# Mutations at the interface of a minibinder and a TIGR00725 family protein

A tryptophan on a helix of the target, a TIGR00725 family protein, is the landmark of this binding site. Beside it lies a mostly nonpolar helical surface, bordered by loops with charged side chains. The binder has 64 residues and meets the site with two helices and the loop between them. All structures here are predicted, and every change in binding is computed from them rather than measured.

Target sequence: MKKYTIAVVGDAFVDPNSEKYELAEKLGKALIDNGYRIVCGGLGGVMEAVSKGAFQSEYKEKGDVIGILPGFDKSSNEYIDISFSTGLDVIRNTIVANSDAVIAIGGGAGTLSEMAFAWTFHRLVIAYRIDGWSGKLADSKIDGRIRYPDIPDDRVYAVDNEIDSINFLSKLLPKYCRVYDGIKQSTRNNQ

Starting binder, the first baseline: SNDDELEYLERLLEILETLLSIFKSILKKMKDLSKEERAQVRFHIRRTERKIREVKDAIEEAKQ

The two are predicted to dock like this:
Amino acid sequence: MKKYTIAVVGDAFVDPNSEKYELAEKLGKALIDNGYRIVCGGLGGVMEAVSKGAFQSEYKEKGDVIGILPGFDKSSNEYIDISFSTGLDVIRNTIVANSDAVIAIGGGAGTLSEMAFAWTFHRLVIAYRIDGWSGKLADSKIDGRIRYPDIPDDRVYAVDNEIDSINFLSKLLPKYCRVYDGIKQSTRNNQ
Amino acid sequence: SNDDELEYLERLLEILETLLSIFKSILKKMKDLSKEERAQVRFHIRRTERKIREVKDAIEEAKQ
Repeated sequence: MKKYTIAVVGDAFVDPNSEKYELAEKLGKALIDNGYRIVCGGLGGVMEAVSKGAFQSEYKEKGDVIGILPGFDKSSNEYIDISFSTGLDVIRNTIVANSDAVIAIGGGAGTLSEMAFAWTFHRLVIAYRIDGWSGKLADSKIDGRIRYPDIPDDRVYAVDNEIDSINFLSKLLPKYCRVYDGIKQSTRNNQ
Repeated sequence: SNDDELEYLERLLEILETLLSIFKSILKKMKDLSKEERAQVRFHIRRTERKIREVKDAIEEAKQ
């Protein structure tokens, strides 16, 4: 069975005892419980919390948590099953953002970039209504373009918890299967 | 091939110009951004503009 791969993005530094860490941790467990695979930047904060939550699921399998690392070594948080050392630093965010969906929890400049890339790539974007860029963009259209003419409510879908996140993924992912096609189809077919 | 490289570069340029448009739209339309949030958007605008220039230069060089 094909597993959808869900990127989770957010603050790189988060107090482990904070609400933001707990939200990310619960999301990680819920994603695995519901048969999704997780991809993240493989570092700390939200990335660590969601990875940790994934390891709490009794349904977790090896390969369910993928880290797309910025450098040349395998330095990641301890909850990554498979890691890719890209050497792309912040540009690796394009790889993370080109997942089947992106879920944002808070976040600064890096998270803004990932949400913008995901929007550009016609990916489903879900955002927690909390402090950071996720809250700023929650429930909005990032720009005025029409990404899916047959989805008039296409937007950054706002959520408060993992239950809402799973409900949106279940409902919306099948509709967001379109690959960004800025590359001309005729040119690719003719090469 | 050289044609494949040009096609790739022109598609990369399209993506970068779309991203630039997104960041500029955020800066123009969102009235409640803090000073720090505005700085973060402007940082992305500057970085995207720099990459656009680099890609445009690469396109010109590939045509020669």

## 1. E7D + R11K + I22H

E7D + R11K + I22H is expected to give a weaker binder. In the baseline's first helix, E7 touches target T187, R11 lies against target G182 and I183, and I22 rests on target W119, I142 and D143. The candidate cannot be placed reliably, so its contacts offer no explanation.

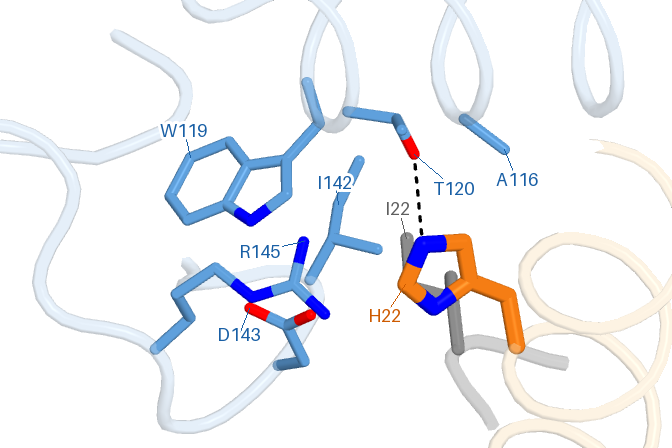
I22H near target W119, I142 and D143, with the old side chain gray, the new one orange and target residues blue. Throughout, dashed lines are the polar contacts of just the one model drawn; the text follows the consensus of the predictions, so the two can differ.

## 2. L19T

L19T makes a stronger predicted binder and is carried forward. Leucine in the first helix contacts target A116 and F117, whereas threonine keeps F117 and hydrogen bonds to target T120. Pairing two hydroxyl-bearing side chains on this otherwise nonpolar patch plausibly accounts for the gain.

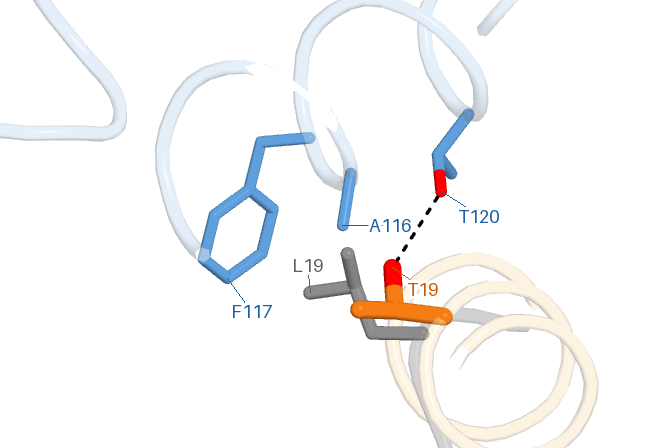
L19T beside target A116, F117 and T120.

## 3. H44N

With H44N, the design is expected to bind far more strongly and becomes the baseline. Histidine in the second helix hydrogen bonds to the backbone of target A109 and touches target L112; asparagine keeps only the bond. The smaller amide may let both helices settle better, since binder L16, T19 and Q40 gain contacts with target F117, A116 and G108, respectively.

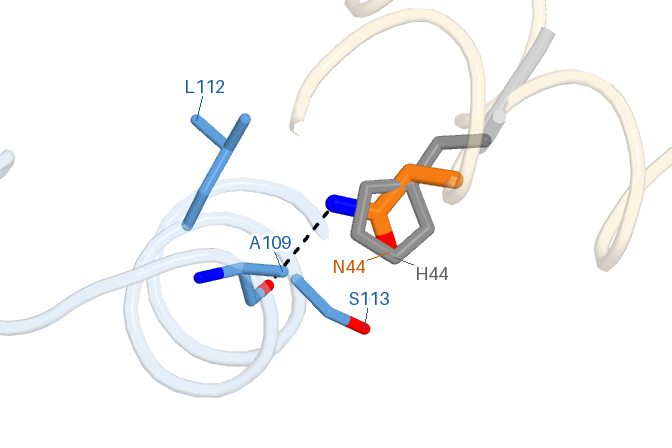
H44N beside target A109, L112 and S113.

## 4. D32Q + N44I

A far weaker binder is predicted for D32Q + N44I. Loop residue 32, previously just grazing target K136, gains a backbone hydrogen bond to it. I44 contacts target A109 and L112, but its side chain cannot hydrogen bond, and binder F23 loses target L112. The lost bond is a likely cause, though neither mutation is isolated.

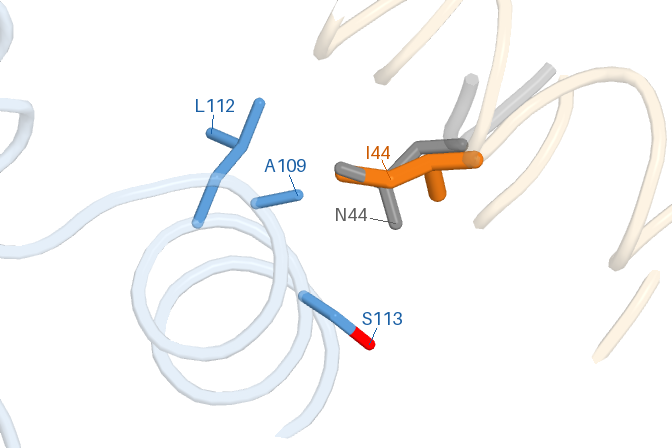
N44I beside target A109, L112 and S113.

## 5. S25N

S25N leaves expected binding about the same and is not kept. Serine in the first helix only skims target I142 and D143, while asparagine hydrogen bonds to the I142 backbone. At the interface rim, such a bond may merely replace one to water.

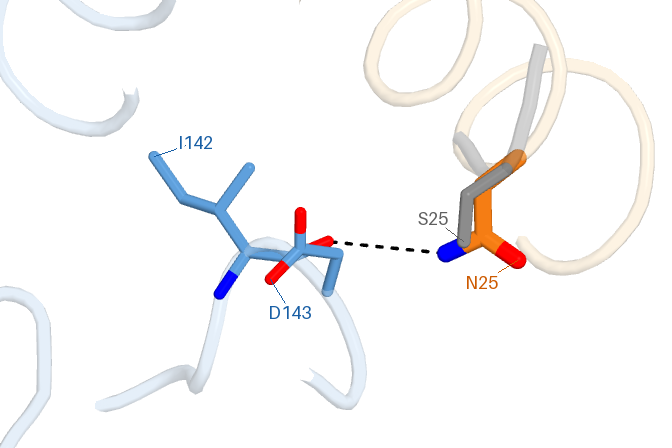
S25N beside target I142 and D143.

## 6. I26T

I26T is expected to be a far weaker binder. In the baseline, I26 of the first helix lies against the target's tryptophan, W133; the candidate has no dependable bound model. Threonine is smaller and polar, which suggests that the indole ring needs hydrophobic cover here.

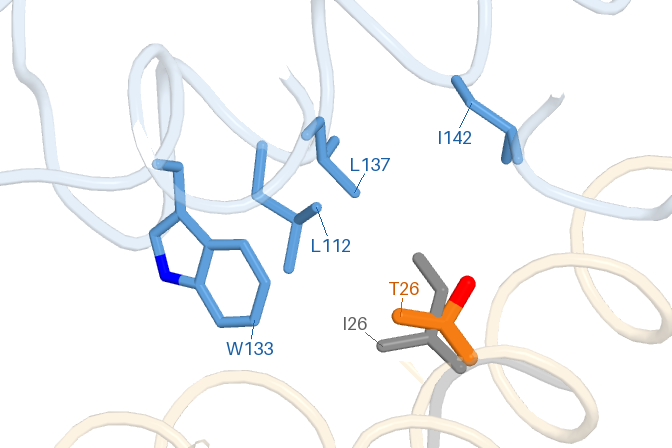
I26T laid onto the earlier design's pose, with target L112, W133, L137 and I142.

## 7. S21G + E36K + Q40D

Predicted binding strengthens with S21G + E36K + Q40D, and all three mutations are kept. Positions 21 and 36 have no persistent target contact before or after. In the second helix, D40 retains glutamine's contact with target A109 and hydrogen bond to target W133, gives up target G108, and now also rests against W133. The shorter acceptor may fit the indole better, but its contribution is not separated from the others.

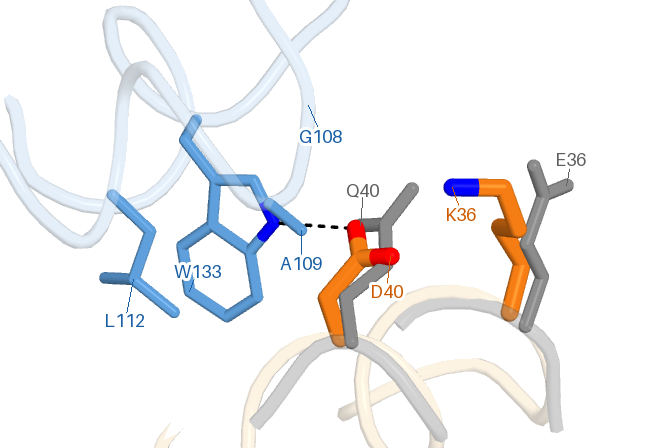
Q40D and E36K, with target G108, A109, L112 and W133.

## 8. S25N

On the new baseline, S25N again has little effect on expected binding and is dropped. Asparagine once more turns a glancing contact into a hydrogen bond with the backbone of target I142. Binder I26 loses its contact with that residue, possibly offsetting any benefit.

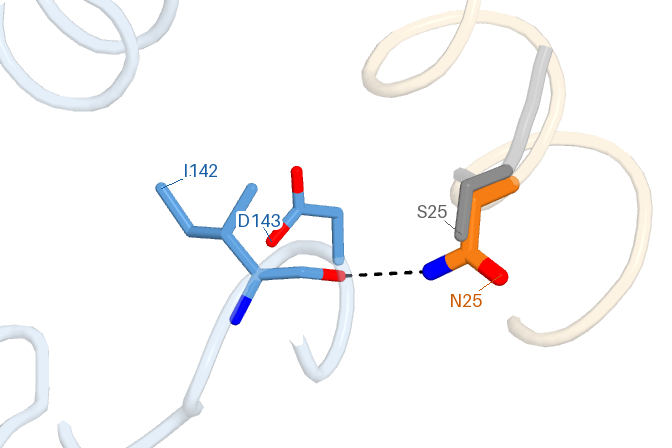
S25N with target I142 and D143.

## 9. E7A + I22G

E7A + I22G is predicted to bind about as well as the baseline, which stays. Position 7 trades a hydrogen bond to target S186 for contact with target T187. I22 lies against target A116, W119 and D143, whereas glycine only brushes I142 and D143. New contacts from binder T18 to target R145 and binder I26 to target L137 may compensate.

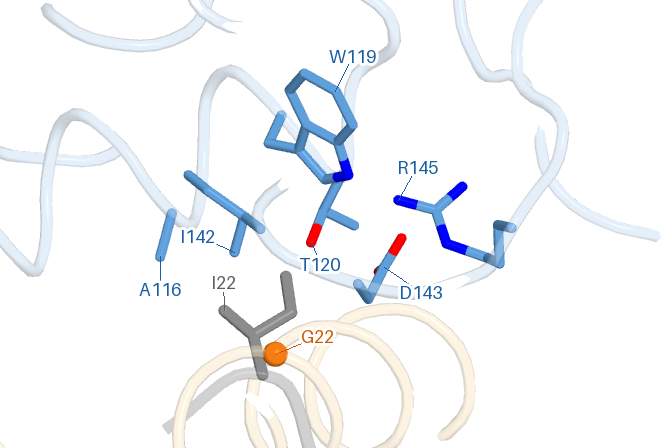
I22G near target A116, W119, I142 and D143.

## 10. E14N + I22G

E14N + I22G yields a stronger expected binder, and both mutations enter the baseline. Glycine again sheds most of the contact at position 22. In the first helix, E14 touches target I183, while N14 hydrogen bonds to the backbone of target G182 and contacts target K184. Binder R11 gains a bond to the backbone of target D181, and both R11 and I15 reach G182. As I22G brings no gain alongside E7A, this closer hold on the target loop is the likelier explanation.

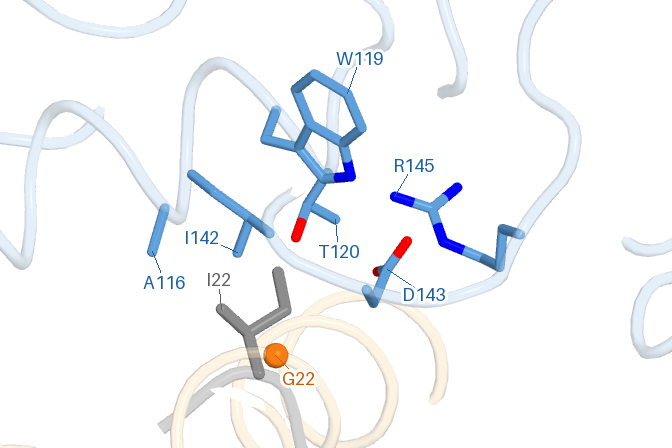
I22G among target W119, T120, I142 and D143.

## 11. E10D + L33I + N44Y

Expected binding falls sharply with E10D + L33I + N44Y. Position 10 scarcely reaches target G182 in either form. Loop residue 33 loses its contacts with target W133 and K136, and the bulky Y44 leans on target A109 and S113 without the backbone hydrogen bond. Either loss could matter.

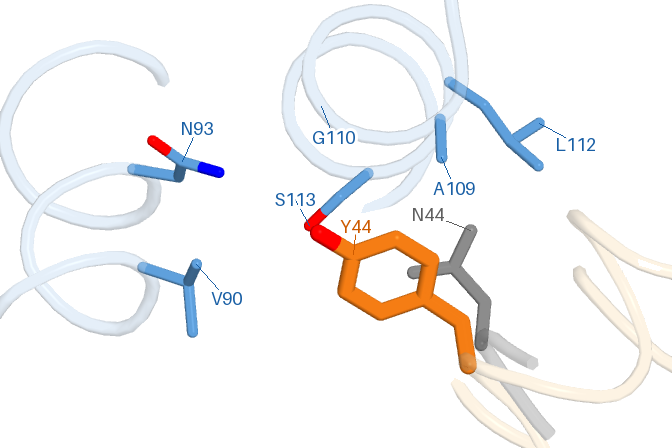
N44Y near target V90, A109, L112 and S113.

## 12. L16R + F43V + N44D

L16R + F43V + N44D is predicted to be a much weaker binder. In the baseline, L16 contacts target F117, F43 grazes target A109, and N44 bonds to the A109 backbone. No reliable pose emerges for the candidate. Arginine brings charge to a nonpolar contact and aspartate lacks asparagine's hydrogen bond donor, so both are suspects.

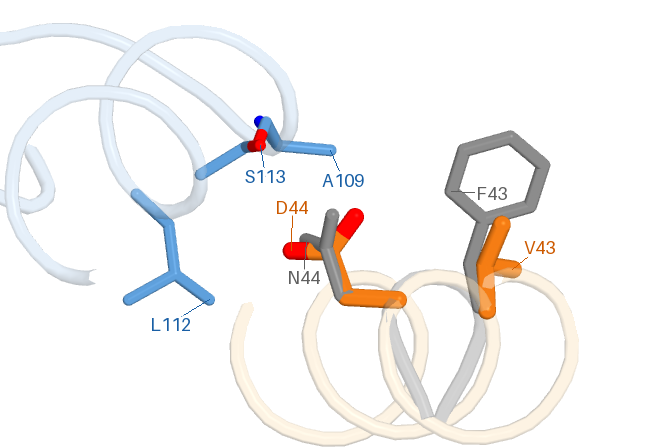
N44D and F43V laid onto the earlier design's pose, with target A109, L112 and S113.

## 13. F23Y

F23Y makes no clear difference to predicted binding and is not adopted. Either ring extends from the first helix onto target L112, S113 and A116, so the added hydroxyl appears tolerated. Binder D32 loses a backbone hydrogen bond to target K136 without evident cost.

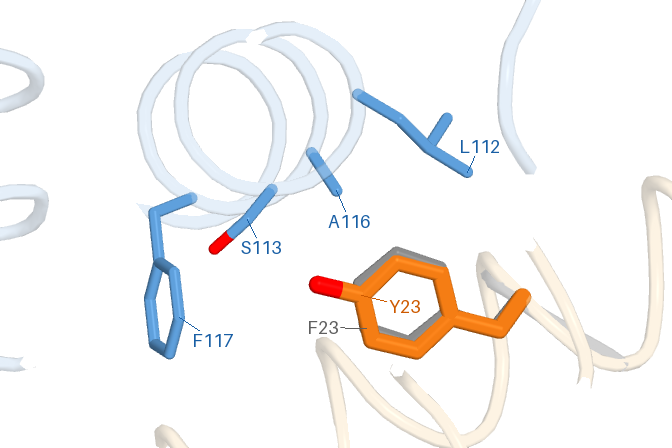
F23Y beside target L112, S113, A116 and F117.

## 14. G22I + N44Y

A much weaker binder is expected from G22I + N44Y. Isoleucine, unlike glycine, sits against target W119, T120, I142 and D143, while Y44 again exchanges the bond to target A109 for contact with A109 and S113. Binder R11 and N14 also lose their bonds to the target backbone. The added packing apparently cannot make up for these losses.

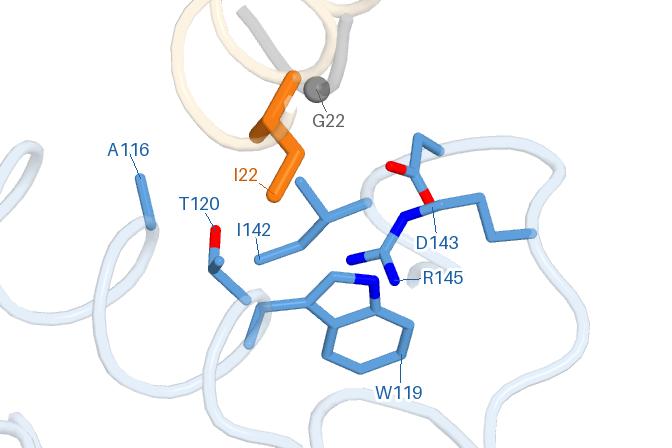
G22I among target W119, T120, I142 and D143.

## 15. N14S

N14S weakens predicted binding. Serine hydrogen bonds to target Y180 instead of the G182 backbone. Binder R11 loses target G182 and I183, and binder I15 also loses G182. This single mutation suggests that asparagine's longer reach helps hold the target loop against the first helix.

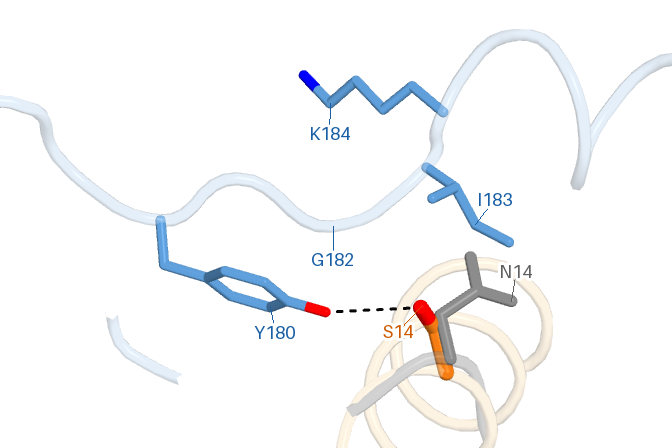
N14S beside target Y180, G182, I183 and K184.

## 16. S25Y + D32S + E37Q

Expected binding is essentially unchanged by S25Y + D32S + E37Q, so the baseline stands. Tyrosine spreads over target I142, D143 and G144, a loop that serine hardly reaches. S32 still hydrogen bonds to target K136, and Q37 stays against target W133 and K136 but loses the salt bridge. These effects may be small or may cancel.

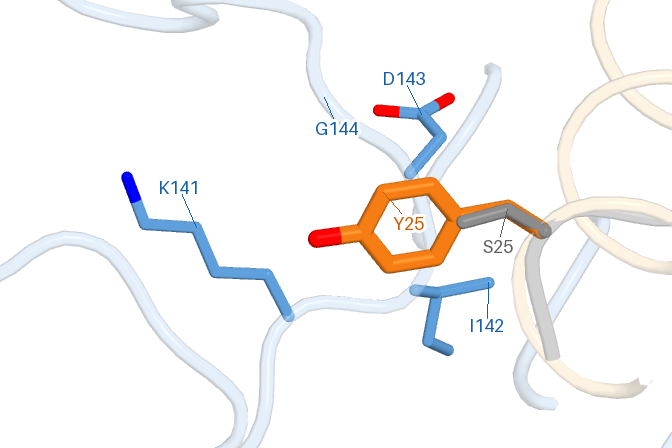
S25Y beside target K141, I142, D143 and G144.

## 17. N14E + T19P + N44H

N14E + T19P + N44H gives a far weaker predicted binder. The replaced residues hydrogen bond to target G182, T120 and A109, respectively, and proline probably disrupts the first helix. Without a trustworthy pose, the contacts cannot show which change matters most.

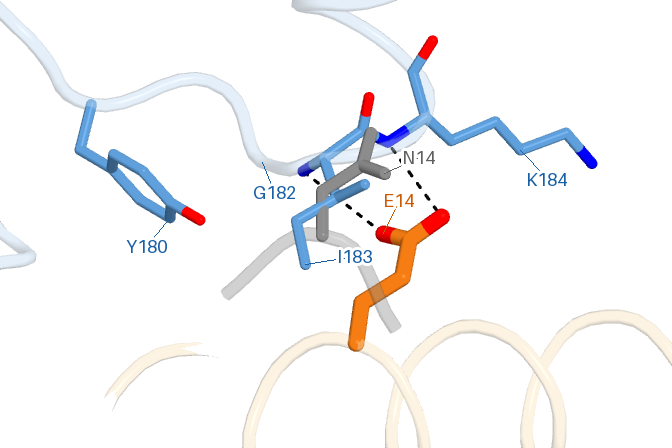
N14E near target Y180, G182, I183 and K184.

## Final design

The best design is candidate 10, which carries E14N + L19T + S21G + I22G + E36K + Q40D + H44N. It is expected to be a far stronger binder than the start, and its interface is modelled with confidence.

Final sequence: SNDDELEYLERLLNILETTLGGFKSILKKMKDLSKKERADVRFNIRRTERKIREVKDAIEEAKQ

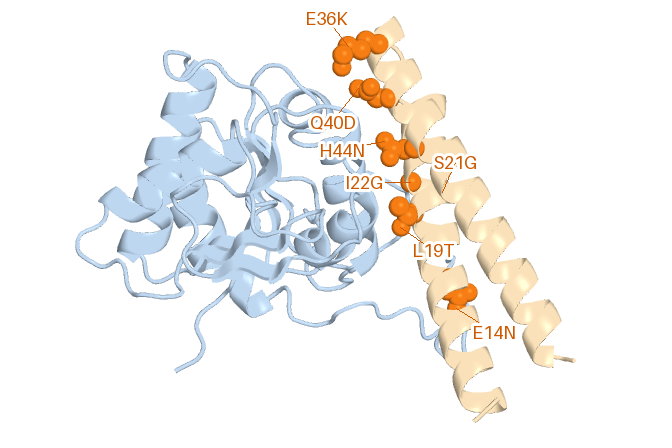
The final complex, with the target pale blue, the binder pale orange and side chains that differ from the start as orange spheres.

## What the target wants from a binder

The predictions favor a hydrophobic center. Binder I26, L33 and V41 surround target W133, an aromatic ring at binder position 23 covers target L112 and A116, and binder I15 and L16 meet target F117.

Around that center, they favor short polar side chains with specific partners: asparagine at 44 for the target A109 backbone, threonine at 19 for target T120, and asparagine at 14 for the target G182 backbone. Aspartate at 40 bonds to target W133, though its own benefit is uncertain. Extra contact from positions 22 and 25 with the target loop around I142 shows no clear advantage.

The predictions disfavor threonine at 26 and serine at 14. Replacing N44 also looks best avoided: every candidate with a bulkier, nonpolar or acidic residue in its place is expected to bind far more weakly, although only the comparison with histidine isolates that position.